# A minibinder for an excisionase-family DNA-binding protein

The target was an excisionase-family DNA-binding domain protein from Flavobacteriaceae.

Target sequence: MSSKIQVQRICEYCKEEFTAKKTTTKYCSHKCNSRHYKEKVKQAKISKSNEETTHKITLEVEKLNVLEFLTPKQVSVLLSCSIKTVYRNIKKGNIKAINFGERTIRVKRSDIDDLFKM

Starting binder sequence: SPEEFMKILLEGKKKVKELFRKAGVKSIDEIEDKALPFRMRLASLYYRMRKNGASLKELKKAVEKVLELAEEYASQ

Computed backbone of the complex, before any changes:
Amino acid sequence: MSSKIQVQRICEYCKEEFTAKKTTTKYCSHKCNSRHYKEKVKQAKISKSNEETTHKITLEVEKLNVLEFLTPKQVSVLLSCSIKTVYRNIKKGNIKAINFGERTIRVKRSDIDDLFKM
Amino acid sequence: SPEEFMKILLEGKKKVKELFRKAGVKSIDEIEDKALPFRMRLASLYYRMRKNGASLKELKKAVEKVLELAEEYASQ
């Protein structure tokens, strides 16, 4: 007089329904268990790399936020665009700039902020 | 923290660029040009809201409004 416990569960990796011997079984197979673990480790590594990148950008932007005048390169960092885009939009008049001559171009920080008063 | 603010702003900047890519803008230069005014708005939000001590919730709401404007513009 023995009975086998059988419960229907959904695999946490492949999302397929399967029959399990325990109500706490998470994966339909060792293969899905291993794949899910590897995916979690991969995502954790990506997340940590993104956090390190965000920290570096944050430090750089905080330094730029105290400057009154920015170079075109510094504007490209602030706006997260190519320096080519900065120069193109200075030429178009979409970004106000001061040309001191001899390739000395500066953008007043407040001209970026004033455009989007909210 | 400043890093949490920056994370929200960087995600917003990425979404603006994606909106124009999804709208069928083919040129990388054109995508950047169309995204520029919204990215300037996001940079201004970061500066002002950090300076004024705004909450992350307030920042998320402000970024959502910028994305809504970008979506409207991209659909025209």

All structures and outcomes described here were predicted by computation, and none was measured in an experiment.

## Along binder helix 2

The first variant combined R41E, A43R and Y47D. In the starting binder, R41 rested on target F116, A43 grazed target L78, L79 and R109, and Y47 lay against target N65 and R109. Predicted affinity fell sharply, and the starting design remained the incumbent, the best design so far. D47 formed a hydrogen bond to target N65 and a salt bridge to R109, but E41 had no stable partner, and R43, while reaching target L78, brought its positive charge close to R109. Repulsion and lost packing may have outweighed the new polar contacts.

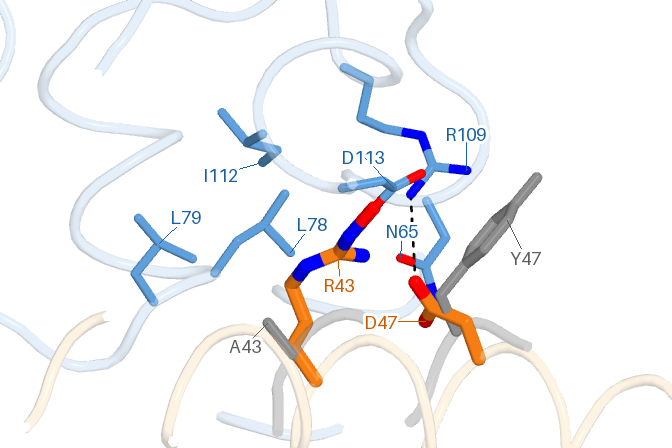
A43R and Y47D near target N65, L78 and R109, with old side chains gray, new ones orange and target residues blue. These views use one predicted model apiece and draw its polar contacts as dashes; only those that persist from model to model count as bonds in the text.

D29Q replaced an aspartate that formed salt bridges with target K84 and R88, and also met R88 through packing and a backbone hydrogen bond. The variant was a poorer predicted binder. Q29 kept only the packing on target R88, suggesting that a neutral amide could not replace a negative charge beside these basic residues.

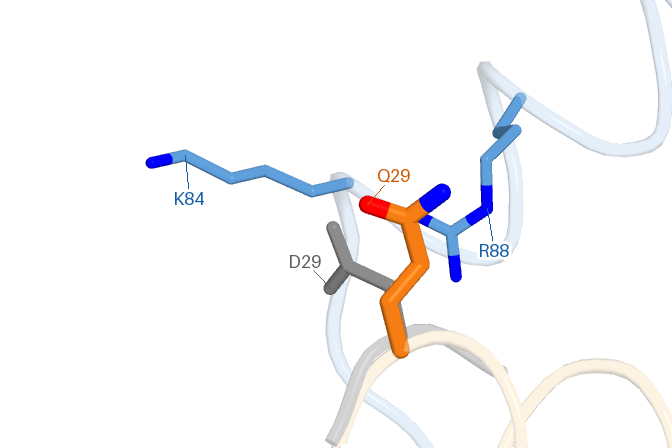
D29Q beside target K84 and R88.

E32I, M40L and R50F were made together. Binder E32 hydrogen-bonded to target S82 and T85, M40 nestled among target L79, I112, L115 and F116, and R50 paired with target E62. Predicted binding was greatly reduced, and the binder could not be placed with confidence. Removing polar partners at both ends of the helix was a plausible cause, though no single substitution could be blamed.

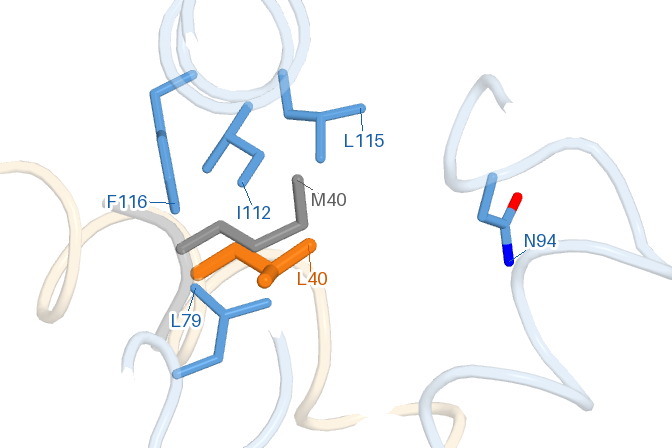
M40L among target L79, I112, L115 and F116.

## Facing the target's C-terminal region

S44R enlarged a serine that only brushed target D113. The substitution was predicted to impair binding. R44 skimmed target D113 and K117 without forming a salt bridge, so the long side chain may have added bulk for little return.

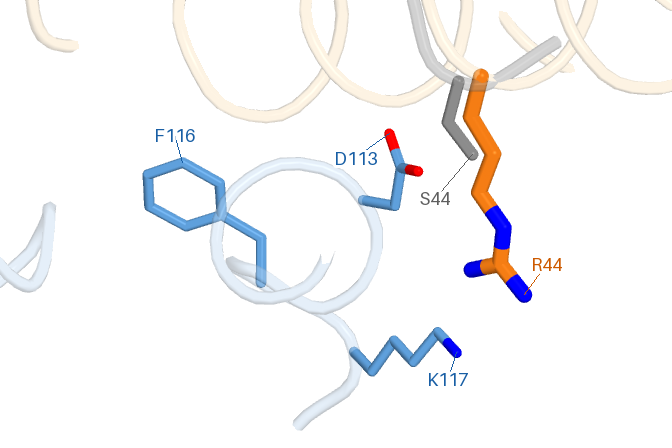
S44R near target D113, F116 and K117.

R48L changed an arginine that had no persistent contact with the target. The predicted effect was negative. L48 did pack on target F116, and binder A43 settled against target L78, so the contacts did not explain the decline.

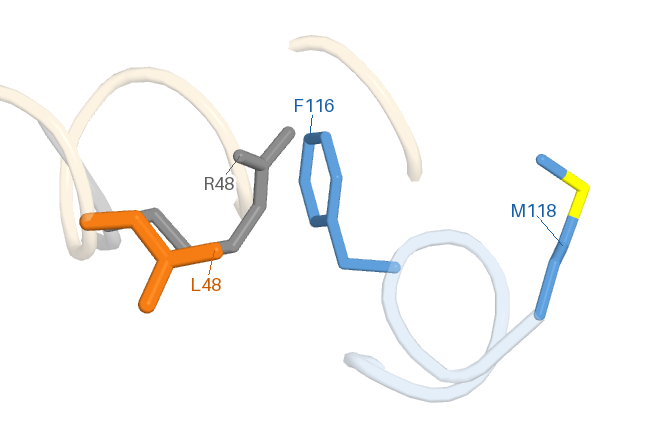
R48L near target F116 and M118.

Another variant joined A43P, S44R and R50Q. Binder A43 lay at the edge of target L78, L79 and R109, S44 was just within reach of target D113, and R50 formed the salt bridge to target E62. This was a far poorer predicted binder, with no reliable binding mode. Proline lacks the backbone NH that a helix needs and may have distorted helix 2, but Q50 also gave up a charge, and S44R had already been unfavorable alone.

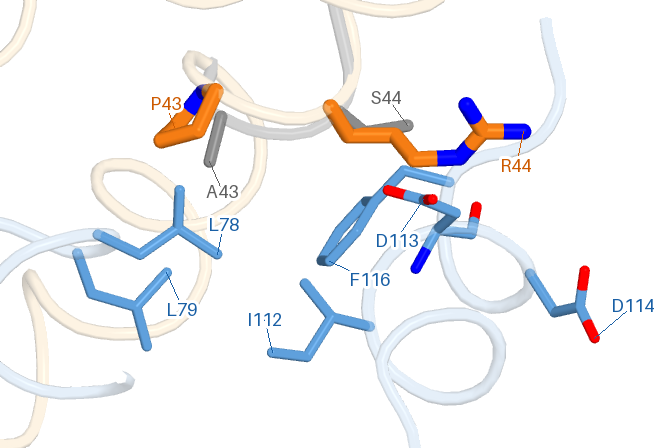
A43P and S44R near target L78, L79, D113 and F116, with the variant superimposed on the earlier design's pose.

## Around target R88

D33F put an aromatic ring in place of an aspartate that formed salt bridges with target R88 and K92 and a hydrogen bond to N89. Predicted affinity dropped steeply, and no trustworthy pose emerged. Phenylalanine can supply neither the charge nor the side-chain hydrogen bond, which probably left this basic, polar patch without a suitable partner.

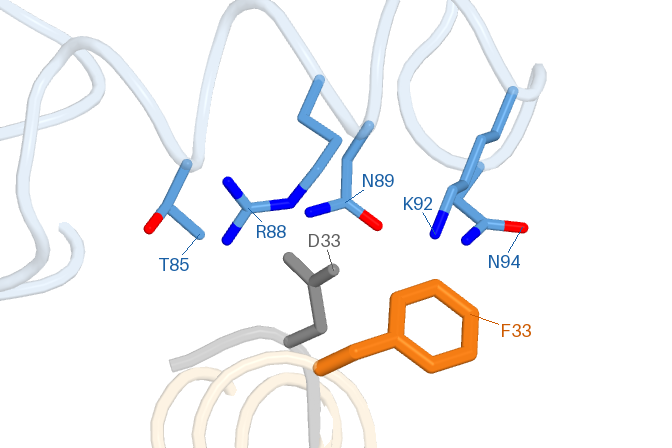
D33F beside target R88, N89 and K92.

D29W returned to the aspartate that paired with target K84 and R88. Predicted binding was reduced. The tryptophan lay against both target residues, but the salt bridges and the backbone hydrogen bond were gone. Taken with D29Q, this suggested that charge mattered more here than contact area.

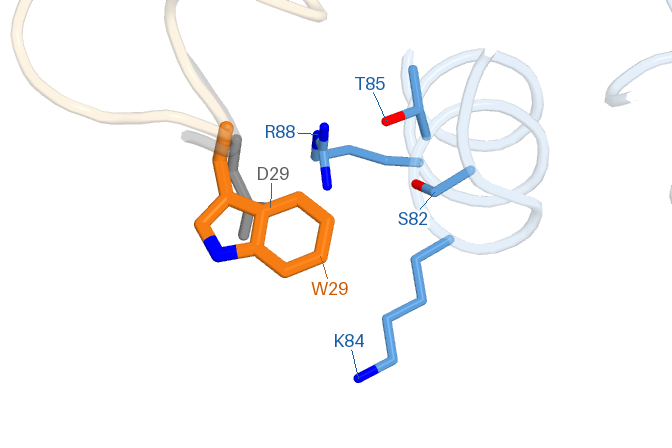
D29W beside target K84 and R88.

## Nonpolar contacts of both helices

L10A shortened a leucine in binder helix 1 that packed against target I57. The predicted effect was strongly negative. A10 no longer held any contact with the target, and new packing of binder E3 on target T54 and binder A43 on target L78 did not compensate. The leucine's reach was probably needed to cover I57, and it may also have supported the binder's own fold.

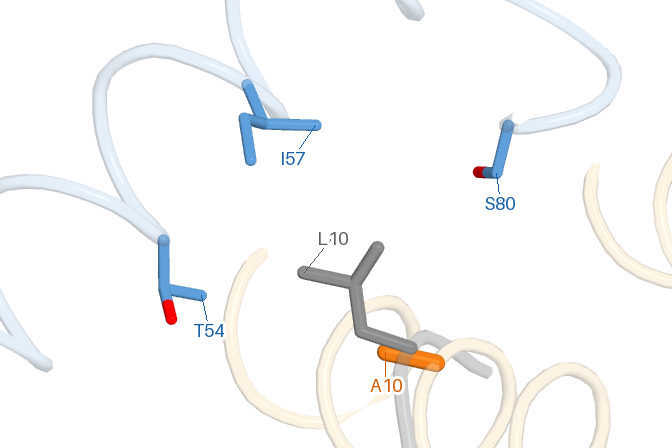
L10A near target T54, I57 and S80.

R39Y, M40L and R41G formed the next variant. Binder R39 lay on target S80 and hydrogen-bonded to its backbone, M40 contacted target L79, I112, L115 and F116, and R41 leaned on F116. The combination was predicted to impair binding. Y39 only grazed target L79, L40 kept target L79 and L115 but lost I112 and F116, and G41 scarcely reached F116. Thinner coverage of this hydrophobic patch, or a helix loosened by glycine, could have been responsible.

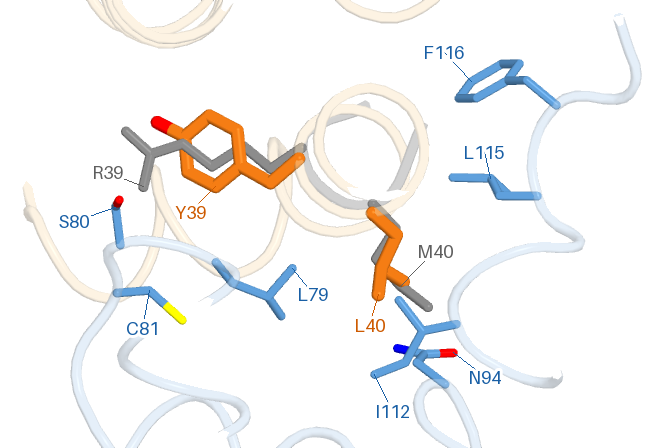
R39Y and M40L near target L79, S80, L115 and F116.

Y46G removed a tyrosine that packed on target V61 and E62 and hydrogen-bonded to E62. Predicted binding was essentially unchanged, and the incumbent was kept. G46 made no lasting contact, and binder K13 lost its hydrogen bond to target S80. The tyrosine's contacts evidently contributed less than their appearance suggested.

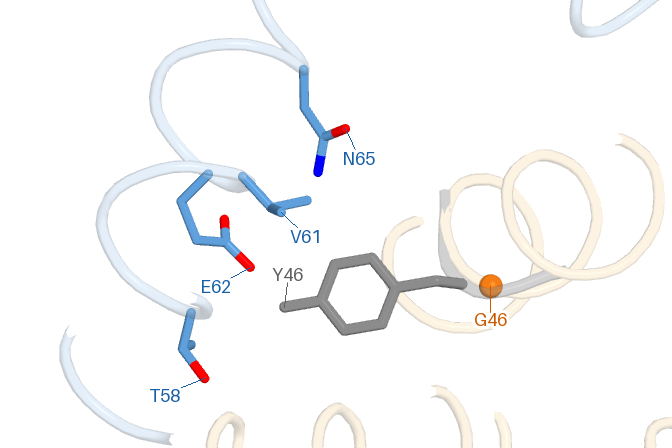
Y46G near target V61 and E62.

## The target loop from S80 to S82

E32G removed a glutamate that hydrogen-bonded to the backbone and side chain of target S82, and both bonded to and packed on T85. Predicted binding was severely reduced, leaving the binder's position uncertain. The carboxylate probably anchored helix 2 where the target's loop enters a helix, although glycine's flexibility may have added to the loss.

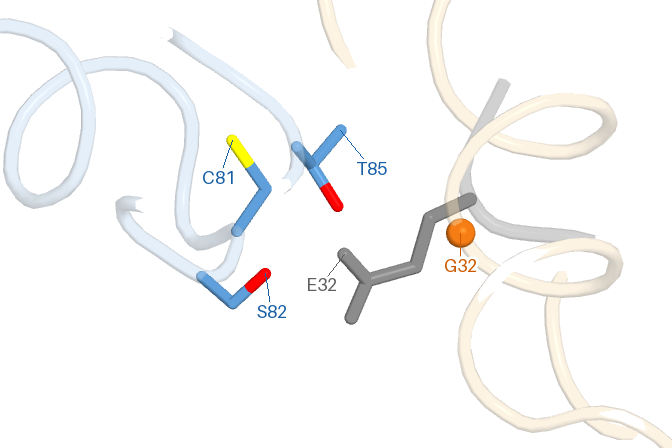
E32G beside target C81, S82 and T85.

R39L replaced the arginine that rested on target S80 and donated a hydrogen bond to its backbone. Predicted affinity rose, and the variant became the incumbent. L39 itself made only glancing contact with target L79 and C81, but binder K17 took over hydrogen bonding to the backbone of target S80, and binder E32 now packed on target C81. A compact, helix-favoring leucine may have let these neighbors settle against the loop. The bulkier tyrosine tried earlier had not brought in K17, though it came with other substitutions.

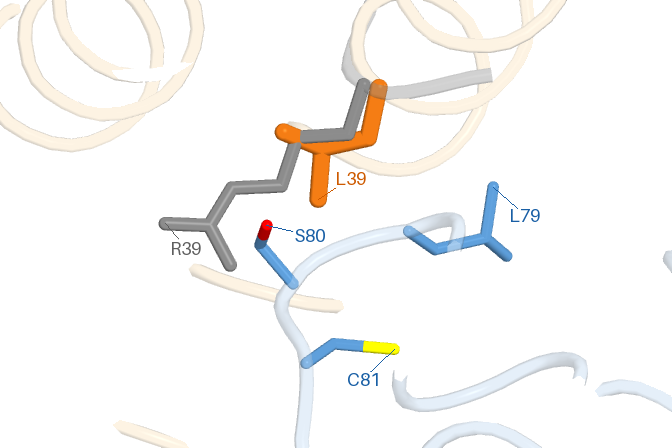
R39L beside target L79, S80 and C81.

K13Q, made on the new incumbent, changed a lysine that hydrogen-bonded to target S80 and the backbone of L78. The predicted effect was about neutral, and the substitution was not retained. Q13 preserved the bond to target L78 and packed on S80, while binder K17 gained a further hydrogen bond to that serine. The position seemed to need no positive charge when another donor was supplied.

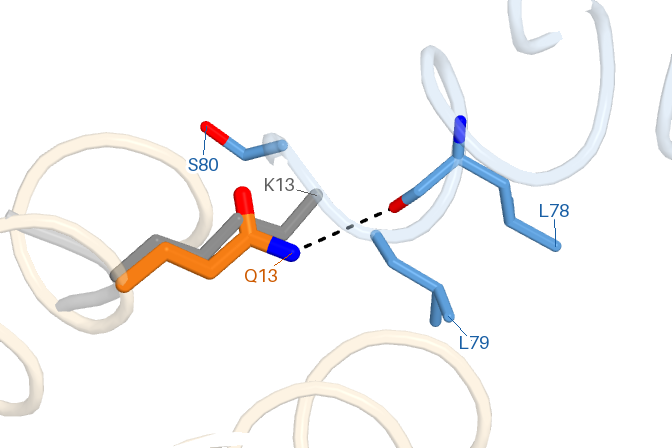
K13Q beside target L78, L79 and S80.

## The flanks of the interface

E3D shortened a glutamate that hydrogen-bonded to target H55 and lay against T58. Predicted affinity held roughly level, so E3 stayed. D3 hydrogen-bonded to both target residues and packed on H55, suggesting that either acidic side chain could serve this end of helix 1.

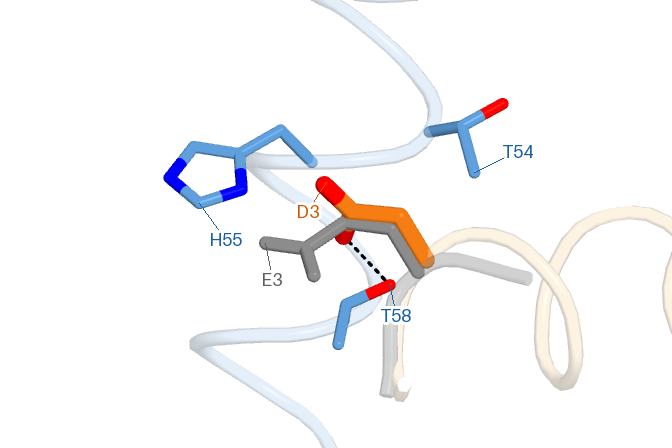
E3D near target T54, H55 and T58.

L9I, S44A and L45V were introduced together. Binder L9 and L45 had no regular target contacts, while S44, in this incumbent, touched and hydrogen-bonded to target D113. Predicted binding was improved, and all three substitutions were carried forward. I9 stayed clear of the target, but A44 packed against target D113, L115 and F116, and V45 reached F116. Binder M40 exchanged target I112 for I95, and binder A43 and Y47 gained target L78 and D113, respectively. Smaller side chains may have let helix 2 fit more closely, consistent with the poor showing of S44R, although no substitution was tested separately.

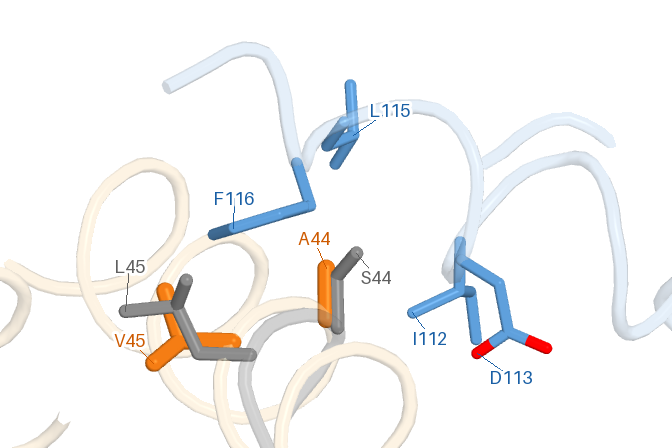
S44A and L45V near target D113, L115 and F116.

E32L, D33S and L36H altered a cluster early in helix 2. Binder E32 engaged target C81, S82 and T85, D33 engaged target R88, N89 and K92, and L36 packed on target N89 and I95. Predicted affinity fell a long way, and the incumbent stood. The binder moved to a different pose, with L32 on target E68 and F69, H36 on F69, and S33 faintly touching F69 and F100. Losing both acids probably released it from its former site, in keeping with E32G and D33F.

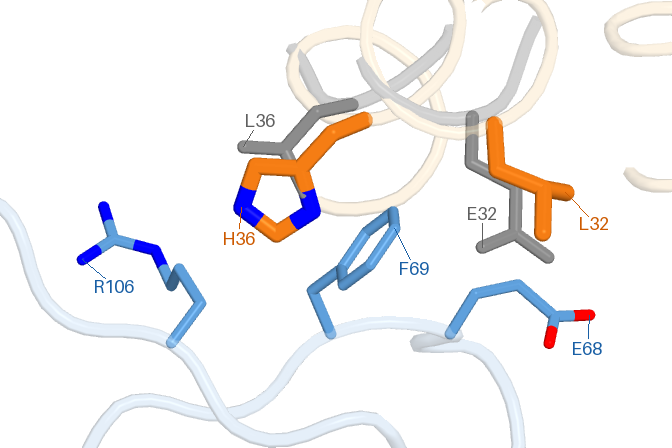
E32L and L36H near target E68, F69 and R106, with the old binder superimposed on the new pose.

## What the target wants from a binder

The best design carried L9I, R39L, S44A and L45V. It was a better predicted binder than the starting design, and its interface was modelled with confidence.

Final binder sequence: SPEEFMKIILEGKKKVKELFRKAGVKSIDEIEDKALPFLMRLAAVYYRMRKNGASLKELKKAVEKVLELAEEYASQ

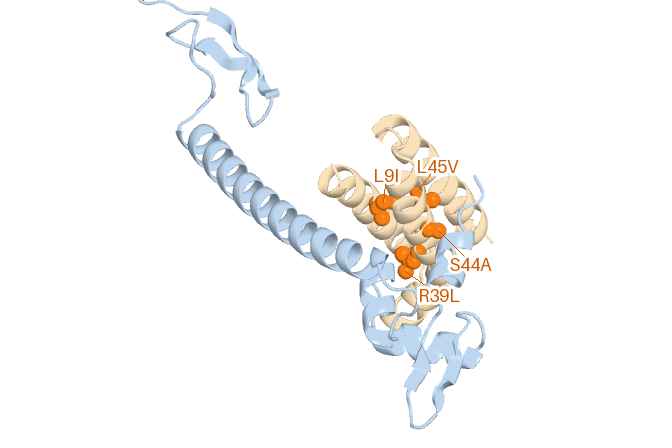
The final complex, with the target pale blue, the binder pale orange and side chains that differ from the start as orange spheres.

The predictions favored an acidic cluster early in binder helix 2: E32 to hydrogen-bond with target S82 and T85, D33 to meet target R88, N89 and K92, and D29 beside target K84 and R88. Every variant that removed one of these acids was a poorer predicted binder, most markedly at positions 32 and 33.

They also favored well-fitted nonpolar side chains, with binder L10 reaching target I57, L39 beside the target's S80 loop, and small residues at 44 and 45 against target F116. Binder M6, L36 and M40 supplied further packing, and R50 paired with target E62, though none was tested alone. Binder R48 reached target D113, D114 and F116 in the final model. There was latitude at position 3 for either acid, at 13 for lysine or glutamine, and at 46 even for glycine.

The changes to avoid, on these predictions, were neutralizing the acidic cluster, trimming L10, and placing arginine at 44 or leucine at 48. Arginine or proline at 43 also appeared unfavorable, though only in combination with other substitutions.